Researcher: A cysteine, just past a tyrosine-rich stretch of helix, marks this site on an HI0074 family nucleotidyltransferase substrate binding protein from unclassified Candidatus Dependentiae.

The target sequence, possibly a single domain, is MERLNQKLASAQKALMRFEEALVKMEAQGEISDYELIRDSVIQRFEFTYEMTWRLLRLFLEKVKLVSLDQLTSPRQIFRVAAQVNILSSADLKIVSDIIEDRNKTTHTYDEEVAEEIAHKLRLYADFMKSIIEQTFLSYYYILRYDSVCAKSAHPEYFFEEKMYRGRIAVNNFW

The starting design, a 79-residue minibinder, is SRAAERDEARAELQRLFKRMDQLFEQLRPLYESGDPSNAPEIEELYERLEEEFKKFMEVFRRLIREFGFSIGDFFALFQ

Modeller: Every structure and binding effect here is computed, and none is measured. Binder helix 1 starts out against the target's Tyr140, Arg144, Tyr145 and Cys149, helix 2 runs from the target's Ile168 across to Ser130, and helix 3 covers the target's Phe136.

Researcher: What is the expected outcome of the binder changes Y46I and F53L together?

Modeller: Probably diminished binding. Tyr46 lies against the target's Cys149 and Ile168, and Phe53 against its Tyr141, Asn172 and Phe173. The mutant cannot be placed reliably. Smaller side chains may leave gaps, but either change could be responsible.

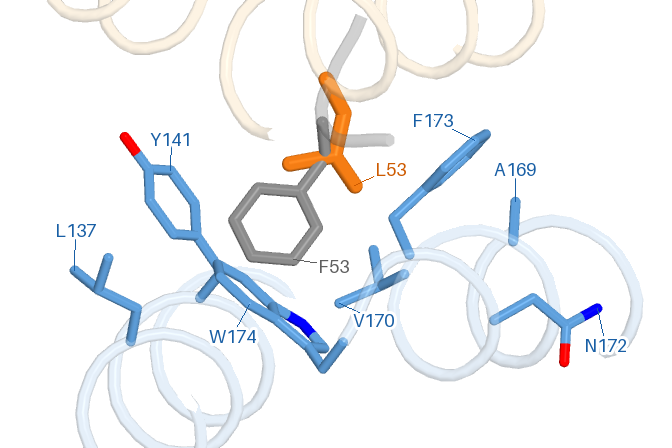
F53L near target Tyr141, Asn172 and Phe173, with the old side chain gray, the new one orange and target residues blue. Only one of the repeated predictions is pictured each time, with dashes for its possible hydrogen bonds; a bond that most other predictions lack is treated as absent in the text.

Researcher: Would you keep E50H or drop it?

Modeller: Either way; predicted binding hardly shifts. Glu50 touches the target's Ile168 and hydrogen-bonds to its Asn172. Histidine touches both, adds Phe173 and bonds to the backbone of Asn172 and Phe173. One polar arrangement seems as good as the other, so the starting design stays.

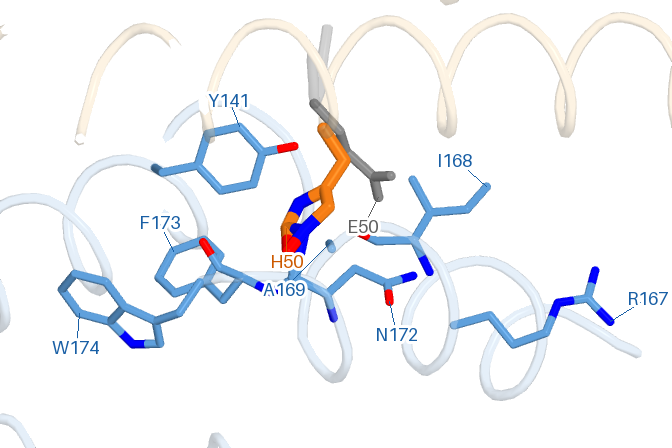
E50H near target Ile168, Asn172 and Phe173.

Researcher: Is A39S an upgrade?

Modeller: No, a predicted downgrade. Ala39, in helix 2, only grazes the target's Tyr157, yet the serine mutant has no dependable pose. So faint a contact doesn't explain that.

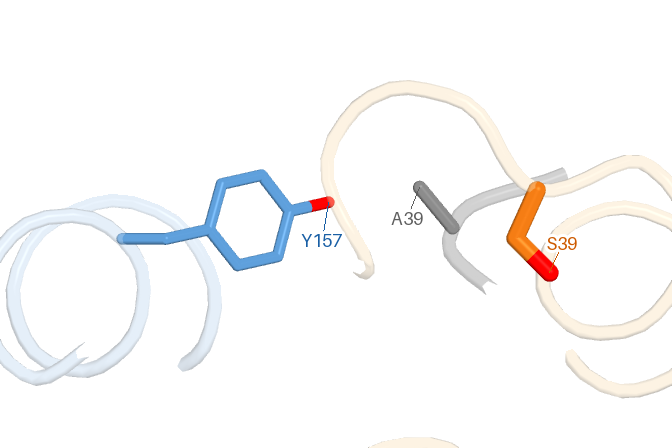
A39S near target Tyr157.

Researcher: If the binder carried E50I and S70N, would binding get stronger?

Modeller: No, it is predicted to weaken. Isoleucine cannot make Glu50's side-chain hydrogen bond to target Asn172, a bonding role histidine can fill. Ser70, in a loop, only brushes target Lys129 and Glu133. The lost bond may matter, but the mutant's placement is uncertain and neither change is isolated.

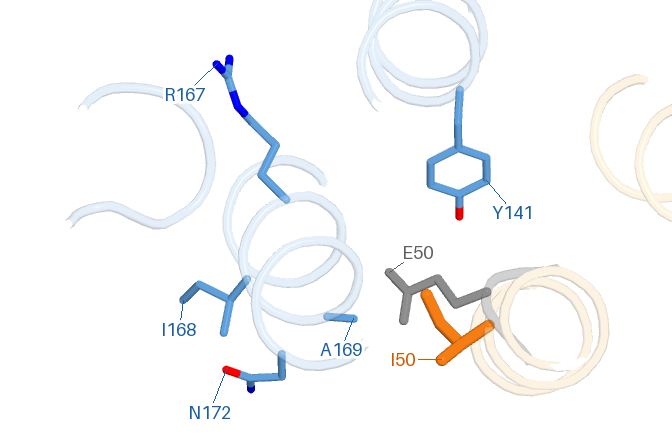
E50I near target Ile168 and Asn172.

Researcher: Are F53L and F74L good or bad news?

Modeller: Bad news for predicted binding. They remove the ring against target Tyr141 and a helix 3 ring against target Leu137, and no convincing pose emerges. Both F53L mutants suffer, which suggests the ring matters, though each has a second change.

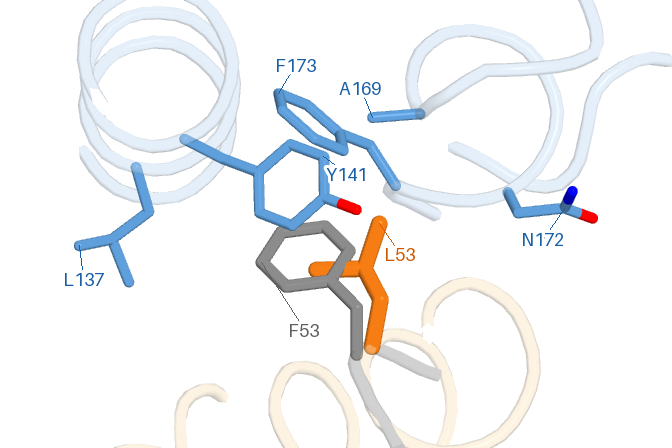
F53L, laid onto the earlier design's pose, near target Leu137, Tyr141 and Phe173.

Researcher: How would you describe the impact of K54Q and I71V?

Modeller: Positive, going by the predictions. Position 54 trades a glancing contact with target Asn172 for one with Phe173. Val71 keeps isoleucine's backbone bond to target Glu133 and its contact with Phe136, and adds Leu137. Binder Phe53 leaves target Phe173 and gains Ser138. The helices may seat better, and both changes enter the best design so far.

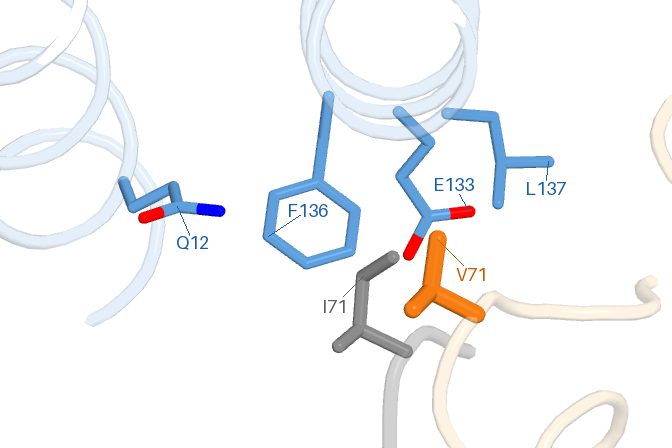
I71V near target Glu133, Phe136 and Leu137.

Researcher: What do you expect from Y46K, M57L and F60H?

Modeller: Probably improved binding, with a shifted pose. Tyr46, which by now bonds to the target's Tyr145 backbone and touches Cys149, Tyr164 and Ile168, gives way to a lysine bonded to Tyr145. Met57 rests on target Gln134 and Leu137, while leucine adds a backbone bond to Gln134. Phe60 only leans on target Glu133 and Leu137, but histidine hydrogen-bonds to Glu133 and Gln134. Pairing those polar groups plausibly helps, though the credit is shared. All three carry forward.

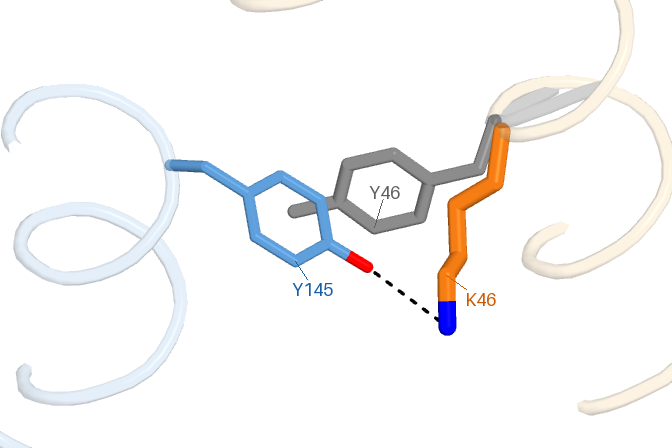
Y46K near target Tyr145, with the old binder laid onto the new pose.

Researcher: Would you keep or drop F17H, Y31D and E32Q?

Modeller: Drop them; predicted binding suffers badly. Phe17 skims target Leu137 and Tyr140, whereas histidine meets Phe173. Tyr31 bonds to target Tyr145 and Ser152 and touches Val148 and Cys149; aspartate keeps only Cys149. Position 32 barely reaches the target either way. The binder moves and His60 loses its bond to target Glu133, but no single change can be blamed.

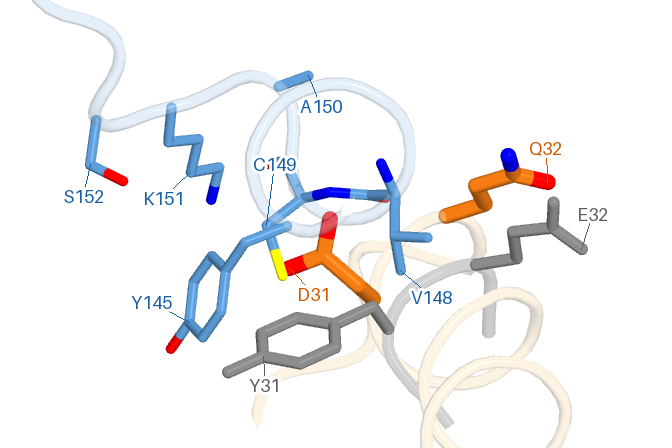
Y31D and E32Q near target Tyr145, Val148, Cys149 and Ser152.

Researcher: Is Y31E an upgrade?

Modeller: Yes, a predicted upgrade, and it joins the best design so far. Glutamate, too, keeps only target Cys149, and binder Lys46 loses its bond to target Tyr145. The contacts don't account for the gain, but the tyrosine appears dispensable.

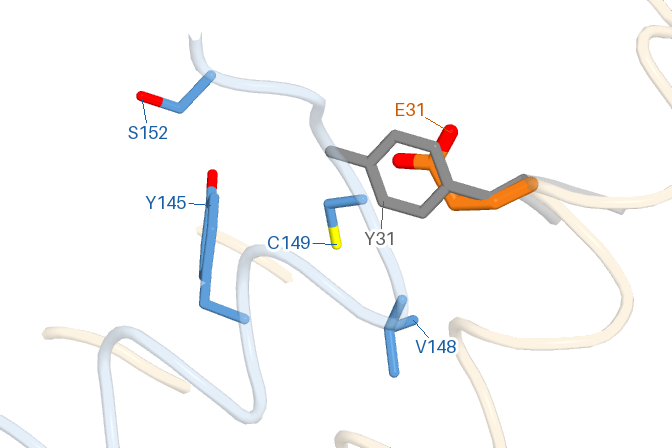
Y31E near target Tyr145, Val148, Cys149 and Ser152.

Researcher: Would L57V make binding stronger?

Modeller: No, it is predicted to become much weaker. Leu57 sits on target Gln134 and Leu137, with a backbone bond to Gln134; valine holds no lasting contact. The pose shifts, and binder Glu31, Lys46 and Leu49 lose contacts too. Methionine and leucine both reach the target here, so valine is probably too short, and its beta branch suits a helix less well.

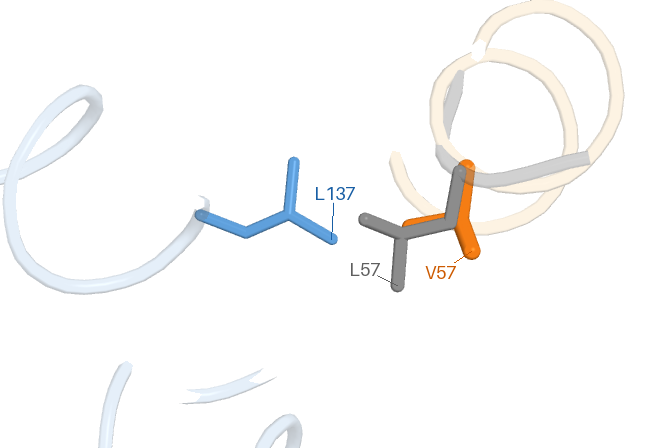
L57V near target Leu137, with the old binder laid onto the new pose.

Researcher: What sort of news are E31I and H60F?

Modeller: Very bad news, in the predictions. Ile31 touches target Cys149 just as glutamate does. Phe60 still lies on target Glu133 and Leu137, but cannot make histidine's bonds to Glu133 and Gln134. The binder shifts, and Leu57 loses its own bond to target Gln134. I suspect position 60, though E31I may contribute.

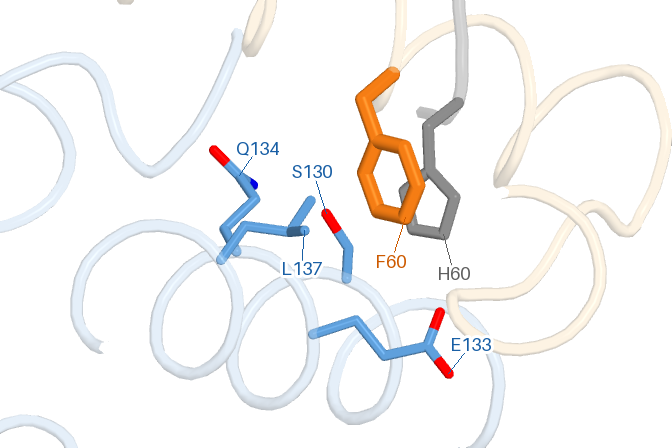
H60F near target Glu133, Gln134 and Leu137.

Researcher: And the impact of E25Q and F69Q?

Modeller: Strongly negative, most likely, and the models settle on no trustworthy pose. E25Q removes the charge behind a salt bridge to target Arg144. Phe69, in a loop, bonds to target Lys129 through its backbone, which glutamine could also do, so its ring may instead support the binder's fold. The two effects can't be separated.

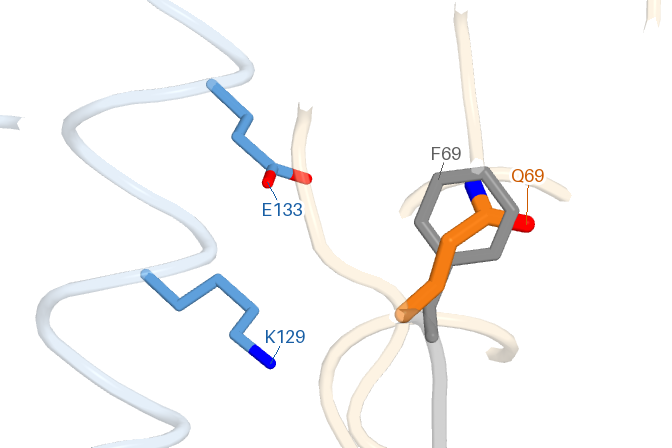
F69Q, laid onto the earlier design's pose, near target Lys129 and Glu133.

Researcher: What is the expected outcome of R28E and F56I?

Modeller: Probably improved binding, so both carry forward. Arg28 touches target Val148 but puts a positive charge beside target Arg144; glutamate removes that repulsion and barely meets Val148. Ile56 has less contact with target Leu137 than phenylalanine does. Binder Leu27, Val71 and Phe75 gain contacts, while Glu25 loses its salt bridge. Charge relief is a plausible cause, though R28E doesn't come alone.

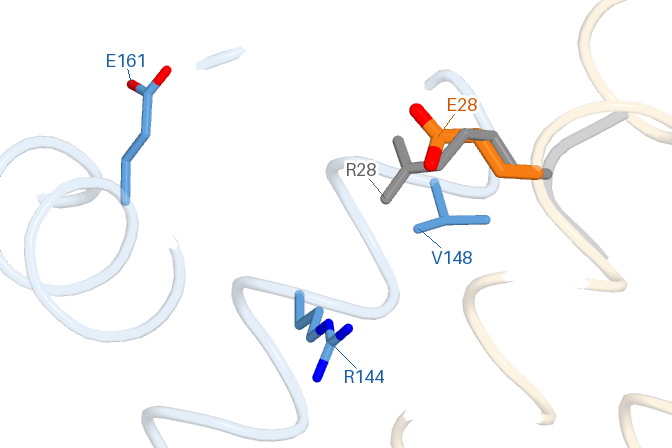
R28E near target Arg144 and Val148.

Researcher: Keep or drop E50R, F53E and I64A?

Modeller: Drop them; predicted binding falls sharply, with no credible pose. Glu50 now hardly touches target Tyr141, but Phe53 covers the target's Leu137, Ser138 and Tyr141, and Ile64 its Asp126, Lys129 and Ser130. Burying a carboxylate in place of the ring is probably costly, and alanine gives up bulk, but the causes are entangled.

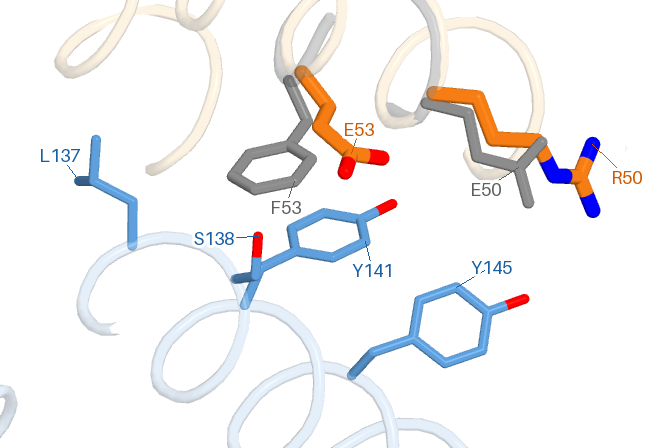
F53E and E50R, laid onto the earlier design's pose, near target Leu137, Ser138 and Tyr141.

Researcher: Are R61H and F74L an upgrade?

Modeller: No, a predicted downgrade. Arg61 hydrogen-bonds to target Asn85 and Gln134, while the shorter histidine only brushes Asp91, Ser130 and Gln134. Leu74 keeps phenylalanine's contacts with target Glu133 and Leu137 but loses Phe136. Either loss of reach could explain it.

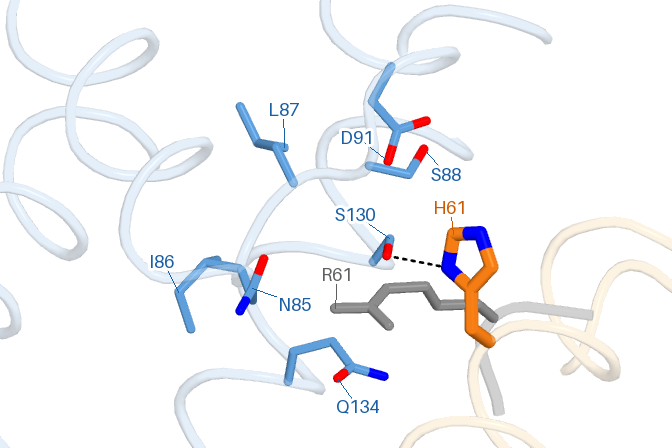
R61H near target Asn85, Asp91, Ser130 and Gln134.

Researcher: Which design is best overall?

Modeller: The one combining R28E, Y31E, Y46K, K54Q, F56I, M57L, F60H and I71V. It has a confident modelled interface and far better predicted binding than the start.

Its sequence is SRAAERDEARAELQRLFKRMDQLFEQLEPLEESGDPSNAPEIEELKERLEEEFQKILEVHRRLIREFGFSVGDFFALFQ

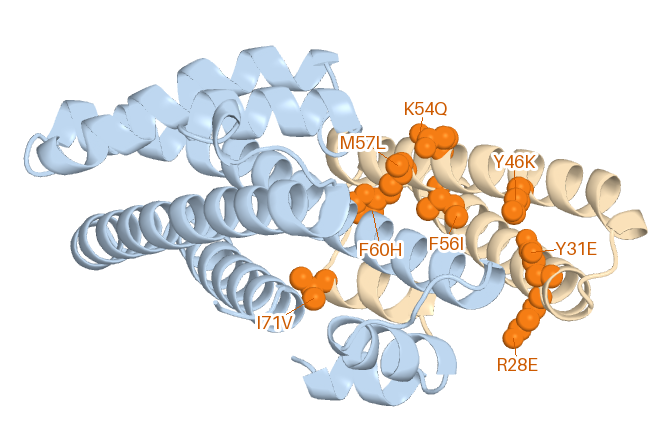
The whole final complex, with the target pale blue, the binder pale orange and side chains that differ from the start as orange spheres.

Researcher: So what does this target want from a binder?

Modeller: The predictions favor large hydrophobic side chains along the target's stretch from Phe136 to Tyr145. Binder Phe17, Phe24, Phe53, Phe74, Phe75 and Phe78 supply that cover, and position 57 needs leucine's reach.

Beside it, they favor hydrogen-bonding partners: His60 for target Glu133 and Gln134, and Arg61 for target Asn85 and Gln134. Target Arg144 suits acidic neighbours such as binder Asp21 and Glu28, and glutamate is preferred to tyrosine at binder position 31, near target Cys149.

The clearest things to avoid are valine at binder position 57 and, for reasons unexplained, serine at 39. More tentatively, since the evidence comes from combined changes, the predictions argue against losing the rings at 53, 69 and 74, removing the hydrogen bonds at 60 and 61, or placing a positive charge beside the target's Arg144.